# Minibinder variants against a hemerythrin-like domain-containing protein

The target is a hemerythrin-like domain-containing protein from Rhodospirillales.

Target sequence: MPMASPQTLSTGVRDIDRGTEGLCYVMGRLFEPGVECRRQLNGHCDRTACTRLAALTKFMDRTFRQQESLMAEAAYPHEDHHRREHWRIIEQLRHMRDANVCADLDRQVVREVVAQWVSEHIPECDRRLGNWALTRRVRDPGR

Starting binder sequence: MLTIEEIRKNEVYEYILIMLAAAVYFSGLKDKLTEEELQEAVDELFLEYSKKNGDKLPTYKEGDEFFKEFAKEFIKKLKQ

Predicted structure:
């Protein structure tokens, strides 16, 4: 399932929105139909340590660390809930890796998990964080 | 001697390319380069590694370790 465009998901906070744009790029680069897995093409894949899942997980973890830094800086009152949502999706991705989910052969599973996350998390959690940060005195390290 | 075609088929190549692209996105610089320019940067990184290491390509651990400095320098050049 393709993701909504980055503009419809925008919070107005650059550090959040850059992460969303990057996620759309990663999903398009690795998980759209017709994008073949190099490990399978090379005959090296034993279905362990999937590198596409690793790339996605590492990207999302980096995005979440930026948001968590913003939450701390802005004294966001719902920080604990937002961090738990980040932990849940990371844990879900790690579980898929441990269950040997193949990001190529099982790509519909990966796409559905991310699409559901985007549809639920960004409007509910990220937009609220963005609104909070924009209405508070924020010591933003950059735009 | 490894060719660009062989390098681009390497499974670590795809990983490093995505991580470099992500760094570009996080820095707000996606409009300063093309996809081909991203690939060319990773081509050069892998060619240099191969030359220094007897035509071998990096493991995931090695690629991940070298990525930090490579990405920092790449982003710095894009800002110039």
């Amino acid at each position: 399932m393709p993701m909504a465009s980055p503009q419809t998901l925008s919070t107005g906070v650059r550090d959040i929105d850059r992460g969303t744009e990057g996620l759309c790029y990663v999903m398009g680069r690795l998980f759209e139909p017709g994008v073949e897995c190099r490990r399978q093409l090379n005959g090296h894949c034993d279905r362990t340590a999937c590198t596409r899942l690793a790339a996605l997980t590492k990207f999302m973890d980096r995005t979440f660390r930026q948001q968590e830094s913003l939450m701390a800086e802005a004294a966001y009152p719902h920080e604990d809930h937002h961090r738990r949502e980040h932990w849940r999706i990371i844990e879900q991705l790690r579980h898929m890796r441990d269950a040997n989910v193949c990001a190529d052969l099982d790509r519909q599973v990966v796409r559905e998990v991310v699409a559901q996350w985007v549809s639920e998390h960004i409007p509910e959690c990220d937009r609220r964080l963005g609104n909070w940060a924009l209405t508070r005195r924020v010591r933003d390290p950059g735009r | 001697m490894l060719t660009i075609e062989e390098i681009r088929k390497n499974e670590v190549y795809e990983y490093i390319l995505i991580m470099l692209a992500a760094a570009v996105y996080f820095s707000g610089l996606k409009d300063k380069l093309t996809e081909e320019e991203l690939q060319e940067a990773v081509d050069e990184l892998f060619l240099e590694y191969s030359k220094k290491n007897g035509d071998k390509l990096p493991t995931y651990k090695e690629g991940d370790e070298f990525f930090k400095e490579f990405a920092k320098e790449f982003i710095k050049k894009l800002k110039q």

Every structure and outcome here reflects how a computational model sees the interface, and none comes from an experiment.

## A21G

A21, in the binder's second helix, rests against target Y25. Replacing it with glycine is predicted to strengthen binding over the starting design. G21 only grazes target Y25, and hydrogen bonds from binder E35 to target Y25 and binder Y60 to target T51 disappear. The contacts do not explain the gain, though removing the methyl group may relieve crowding. A21G is carried forward.

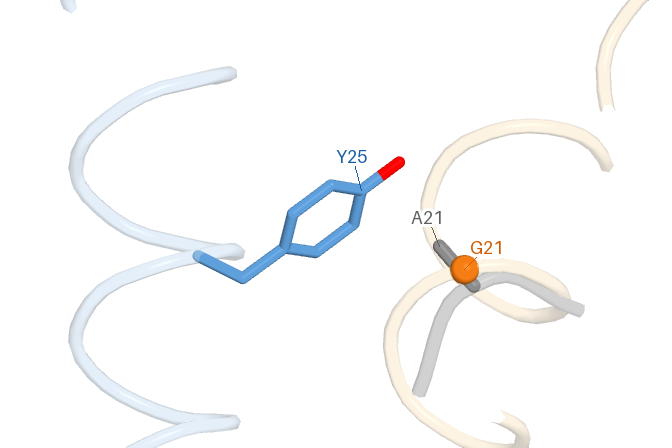
A21G beside target Y25, with the old side chain in gray, the new one in orange and target residues in blue. The close-ups each come from a single predicted structure, whose polar contacts are dashed; the text follows the consensus of the predictions, so the two can differ.

## Y15Q

Binder Y15, also in helix 2, lies against target T51 and A55 and hydrogen-bonds to K58. With glutamine here, computed binding falls far below that of the best design so far. Q15 keeps only the T51 contact, probably because a slim, polar side chain cannot cover the surface that the ring does.

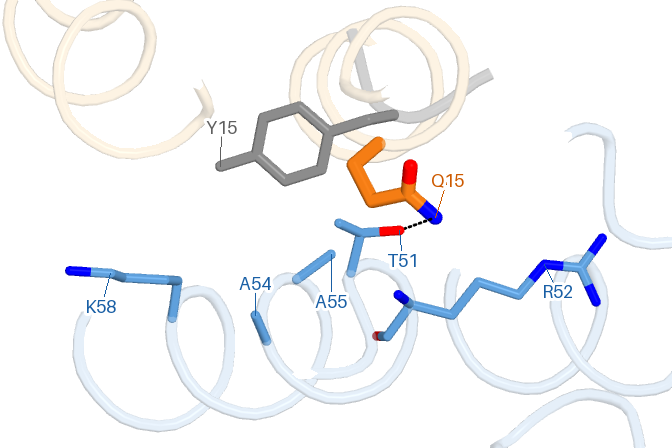
Y15Q with target T51, A55 and K58.

## I18L

In the middle of helix 2, binder I18 touches target V26 and R29. Its isomer leucine is expected to hurt binding. L18 keeps R29 and reaches L30 and A55, but leaves V26. Both side chains are hydrophobic, so the site seems to care about shape too.

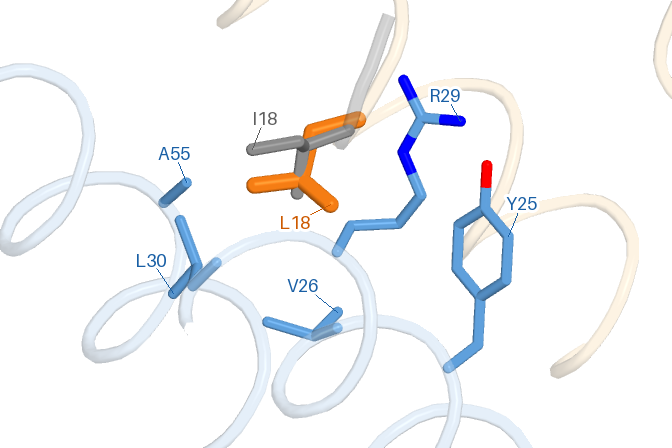
I18L among target V26, R29, L30 and A55.

## G21F

Binder G21 makes only glancing contact with target Y25. Phenylalanine in its place is predicted to weaken binding greatly, and the binder can no longer be placed reliably on the target. With glycine ahead of alanine and phenylalanine far behind, there appears to be very little room here.

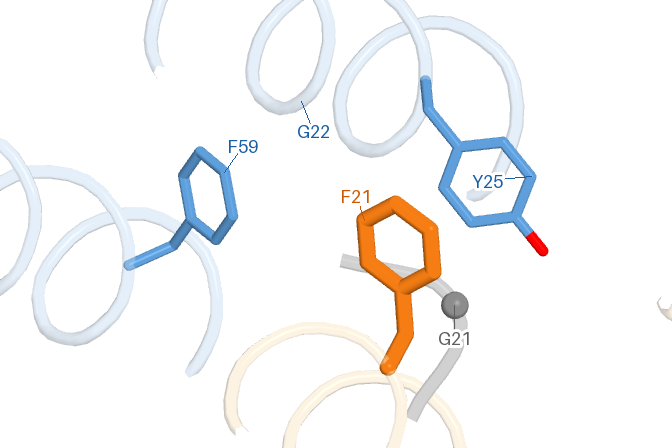
G21F with target G22, Y25 and F59.

## K30E

K30, in the binder loop after helix 2, forms a salt bridge with target E21. Reversing its charge sends computed binding sharply down. E30 sits close to the equally negative target E21, the binder shifts, and its F26 comes away from target F59 and R62. Trading attraction for repulsion likely disturbs this whole end of the interface.

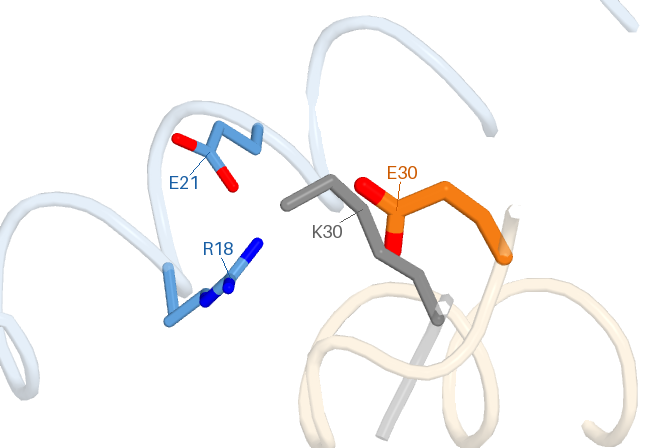
K30E near target R18 and E21.

## S27G

Binder S27, at the end of helix 2, just brushes target R18. Glycine leaves predicted binding about the same, and serine stays. G27 is equally marginal to R18, suggesting that the serine hydroxyl contributes little.

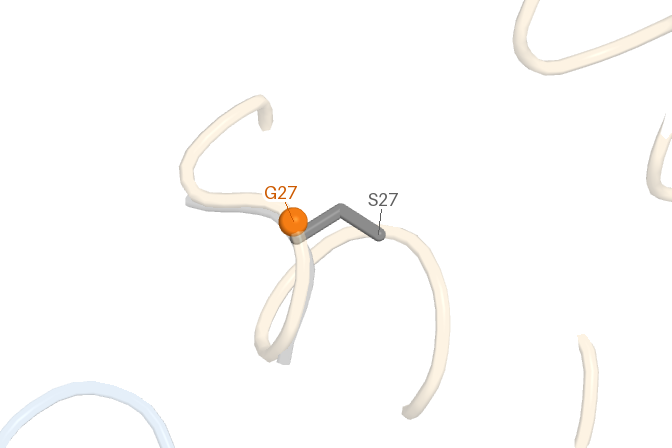
S27G, with no target residue near enough to be drawn.

## S27L

The same binder serine, with its faint contact to target R18, now becomes leucine. This mutation is predicted to boost binding. L27 still only skims R18, while binder I18 gains contact with target Y25. The leucine's own contacts do not account for the gain, so the effect may be indirect. The best design so far is now A21G/S27L.

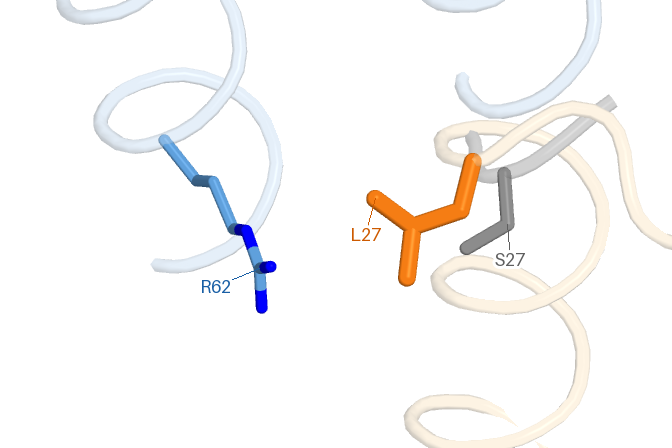
S27L with target R62.

## I18N

Binder I18 now nestles among target Y25, V26, R29 and L30. Asparagine here is expected to hurt binding badly, and no trustworthy arrangement of the complex emerges. A polar amide is probably a poor partner for this largely nonpolar patch, where it would shed water with little in return.

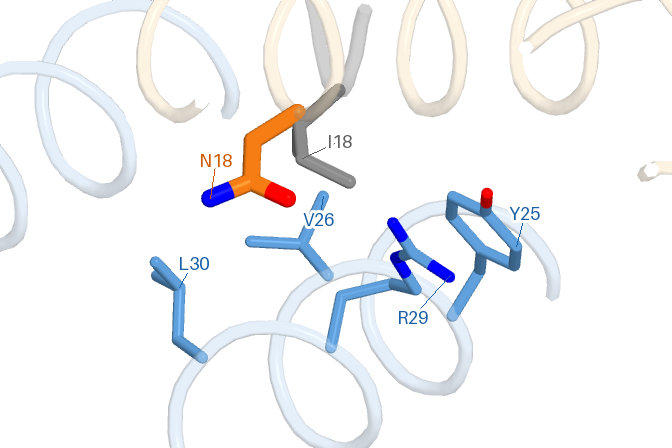
I18N among target Y25, V26, R29 and L30.

## Y15L

In the best design so far, binder Y15 covers target T51, A54 and A55 and hydrogen-bonds to K58. Computed binding drops steeply with leucine. L15 retains just a trace of contact with T51. Taken with Y15Q, this suggests that the site needs the reach and broad face of the ring, which hydrophobicity alone cannot replace.

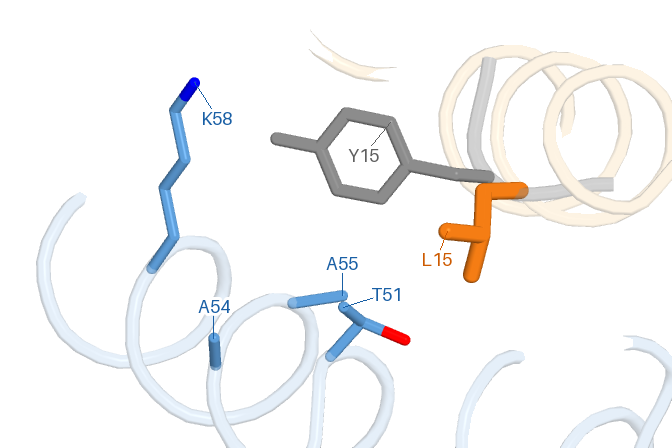
Y15L with target T51, A54, A55 and K58.

## M19F

Binder M19, in helix 2, leans on target A55. Phenylalanine is predicted to diminish binding substantially. F19 meets target K58 instead. Binder F26 gains target G19, but binder E11 loses its salt bridge to target R39 and binder I18 leaves target Y25. A rigid ring may be unable to settle where the flexible methionine does, disturbing the helix as a whole.

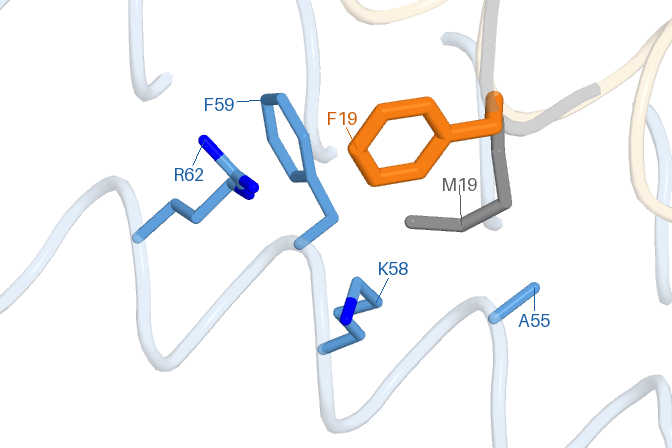
M19F with target A55, K58, F59 and R62.

## E14Y

Early in helix 2, binder E14 touches target L30 and forms a salt bridge with R52. Tyrosine is predicted to weaken binding. Y14 hydrogen-bonds to the backbone of target R29 and lies against V35 and R52. Binder E11 switches its salt bridge from target R39 to R52, while binder Y15 and I18 each lose some packing. The new contacts apparently do not make up for a well-placed negative charge.

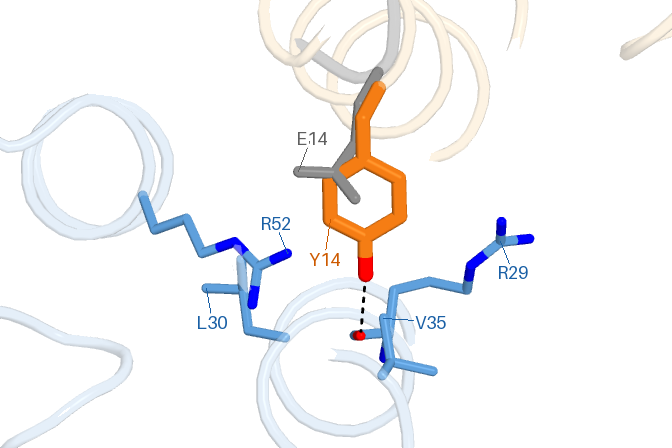
E14Y with target R29, L30, V35 and R52.

## G28A

G28, in the binder loop just past helix 2, makes slight contact with target R18. With alanine, computed binding goes down by a wide margin. A28 has no lasting contact with the target. The salt bridges from binder K30 to target E21 and binder E11 to target R39 vanish, as does the contact of binder I18 with target Y25. Glycine can adopt backbone angles that strain other residues, and this turn may depend on them.

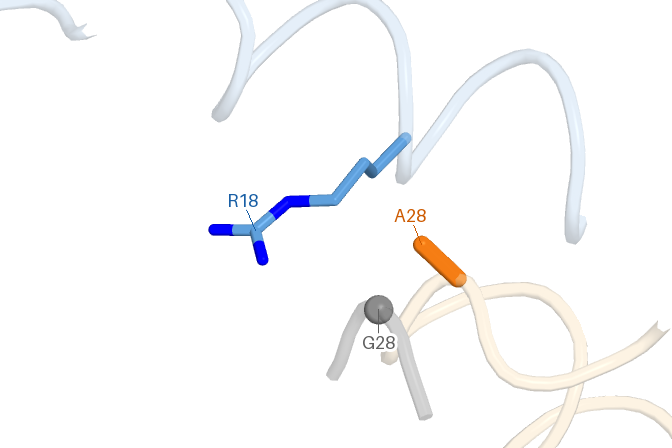
G28A near target R18.

## M19L

Binder M19, which sits against target A55, is changed to leucine. Predicted binding weakens markedly. L19 touches both A55 and K58, but contacts shift along the helix: although some are gained, binder E14 leaves target L30, binder I18 leaves target Y25, and binder Y15 loses its hydrogen bond to target K58. Together with M19F, this points to a preference for a slender, unbranched side chain.

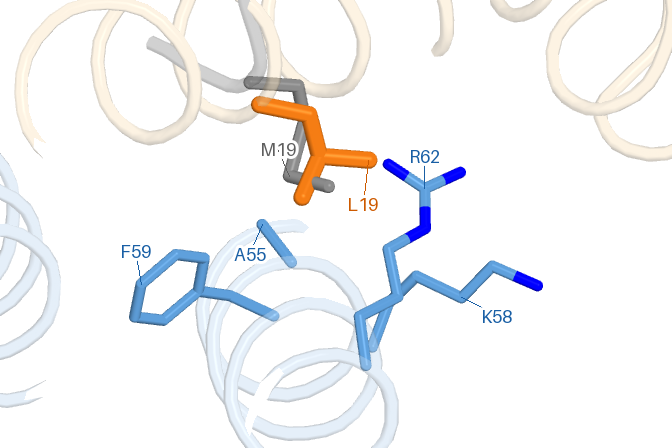
M19L with target A55, K58, F59 and R62.

## I18D

Aspartate replaces binder I18 at its site among target Y25, V26, R29 and L30. The mutation is predicted to diminish binding severely, leaving the binder's placement uncertain. Even with target R29 nearby, burying a charge against valine and leucine is likely too costly.

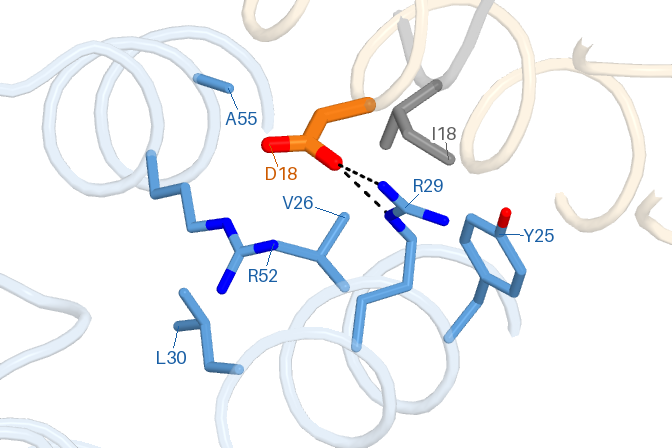
I18D with target Y25, V26, R29, L30 and R52.

## E35V

Binder E35, in helix 3, sits at the fringe of target Y25 and R29. Valine is expected to hurt binding. V35 makes no consistent target contact, binder E14 and I18 both lose target L30, and I18 also leaves target Y25. Glutamate may help through a loose attraction to target R29 that a short, neutral side chain cannot offer.

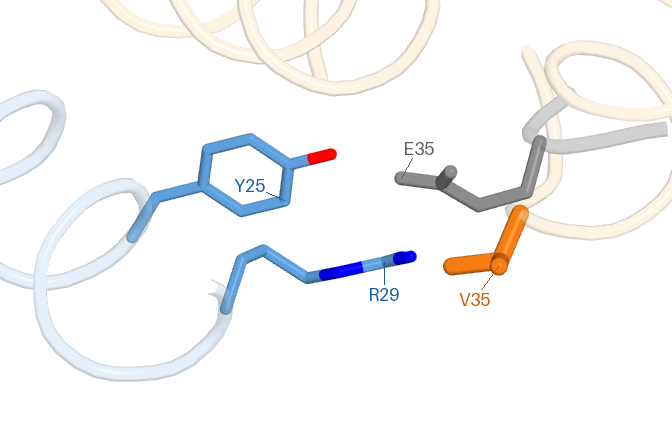
E35V near target Y25 and R29.

## L38M

Also in helix 3, binder L38 lightly brushes target Y25. Computed binding goes down with methionine. M38 is just as peripheral, but binder I18 loses target Y25 and V26, and binder Y15 loses its hydrogen bond to target K58. Binder K9 and F26 gain contacts, evidently without compensating. Leucine may matter mainly by supporting helix 2 within the binder.

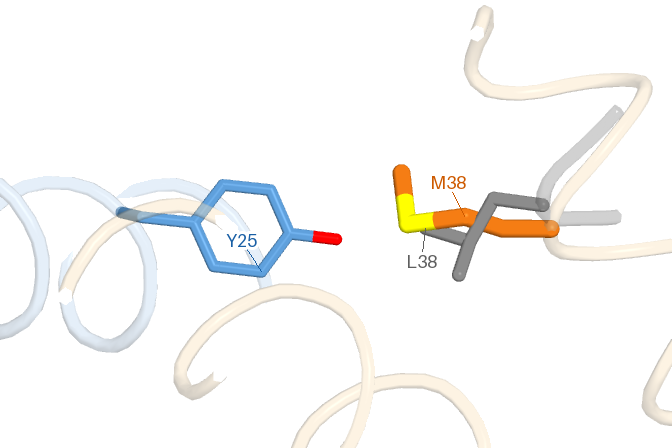
L38M near target Y25.

## I18H

Binder I18, surrounded by target Y25, V26, R29 and L30, becomes histidine. This is predicted to weaken binding drastically, and the modelled complex is unreliable. Asparagine, aspartate and histidine all cost much more than leucine, which suggests that the site needs a nonpolar side chain first and the shape of isoleucine second.

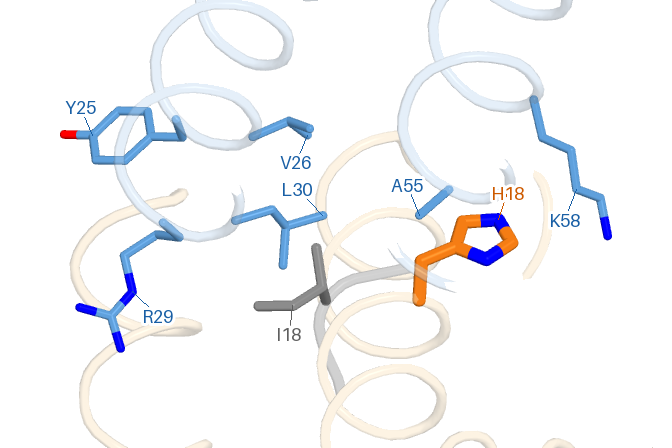
I18H among target Y25, V26, R29 and L30.

## E11M

Near the start of helix 2, binder E11 forms a salt bridge with target R39. Methionine is predicted to diminish binding. M11 only grazes target R38 and T51; binder F26 gains target G19, while binder I18 leaves target Y25. Losing the charge pair is the likeliest cause, since this edge of the target is rich in arginine.

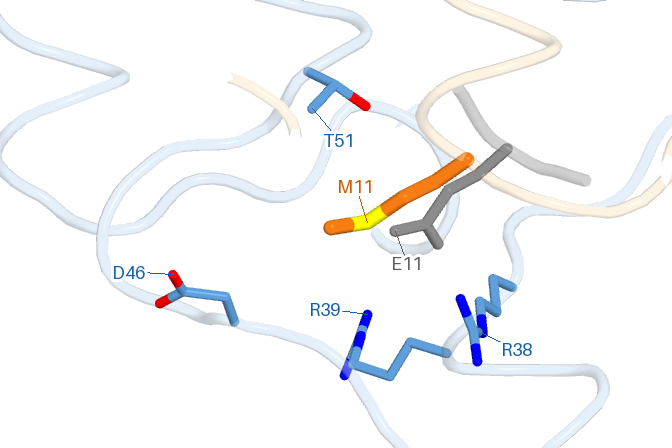
E11M with target R38, R39 and T51.

## A23M

Binder A23, in helix 2, has no persistent contact with the target. Methionine here is predicted to strengthen binding. M23 reaches target R62, probably lying along the nonpolar part of its side chain. Elsewhere, binder K9 gains a backbone hydrogen bond with target N42, binder E14 packs against target R52, and binder F26 meets target G19. Binder Y15 gives up target T51 and its hydrogen bond to K58, so that bond appears dispensable. A23M is kept.

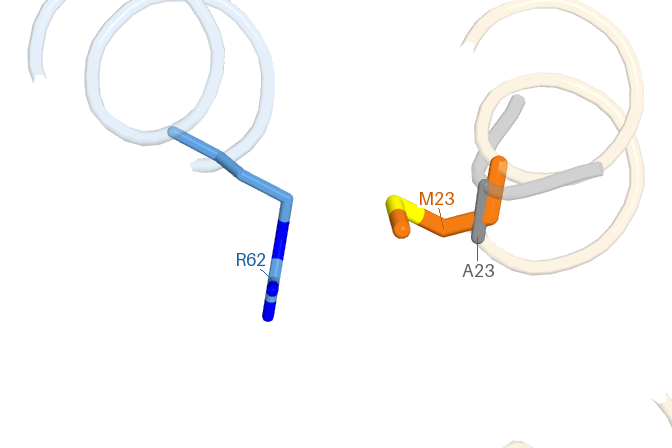
A23M beside target R62.

## The resulting design

The best design overall is A21G/A23M/S27L. Its modelled interface is confident, and its predicted binding is far stronger than that of the starting design.

Final binder sequence: MLTIEEIRKNEVYEYILIMLGAMVYFLGLKDKLTEEELQEAVDELFLEYSKKNGDKLPTYKEGDEFFKEFAKEFIKKLKQ

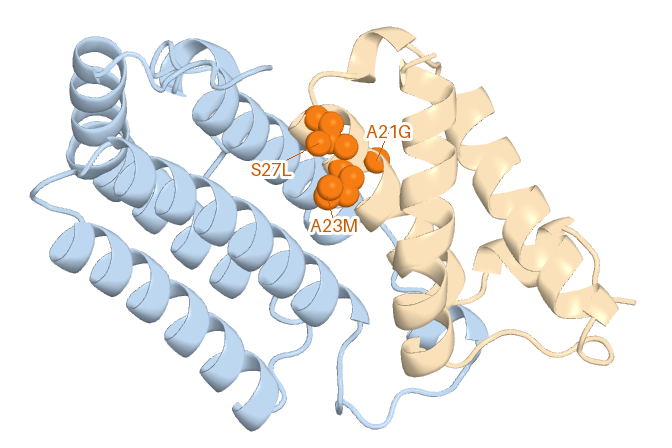
The final complex, with the target in pale blue, the binder in pale orange and the side chains that differ from the start as orange spheres.

## What this target wants from a binder

The predictions favor a mostly nonpolar face on binder helix 2. Isoleucine at 18 suits target Y25, V26, R29 and L30; tyrosine at 15 covers target A54 and A55; and flexible methionine at 19 fits against target A55, K58 and F59. Binder A22, Y25 and F26 extend this face, with F26 reaching target G19, F59, R62, T63 and Q66, though these positions were not varied. Methionine is favored at binder position 23, against target R62, and leucine at 27 for less clear reasons.

Around this core, the predictions favor complementary charges: binder E11 with target R39, E14 with target R38 and R52, E35 with target R29, and a positive K30 near target E21. Binder D64, also untested, pairs with target K58.

They also favor keeping glycine at binder positions 21 and 28 and leucine at 38. The changes to avoid are bulk at 21, polar or charged groups at 18, smaller replacements for the ring at 15, branched or aromatic side chains at 19, and removing or reversing the paired charges.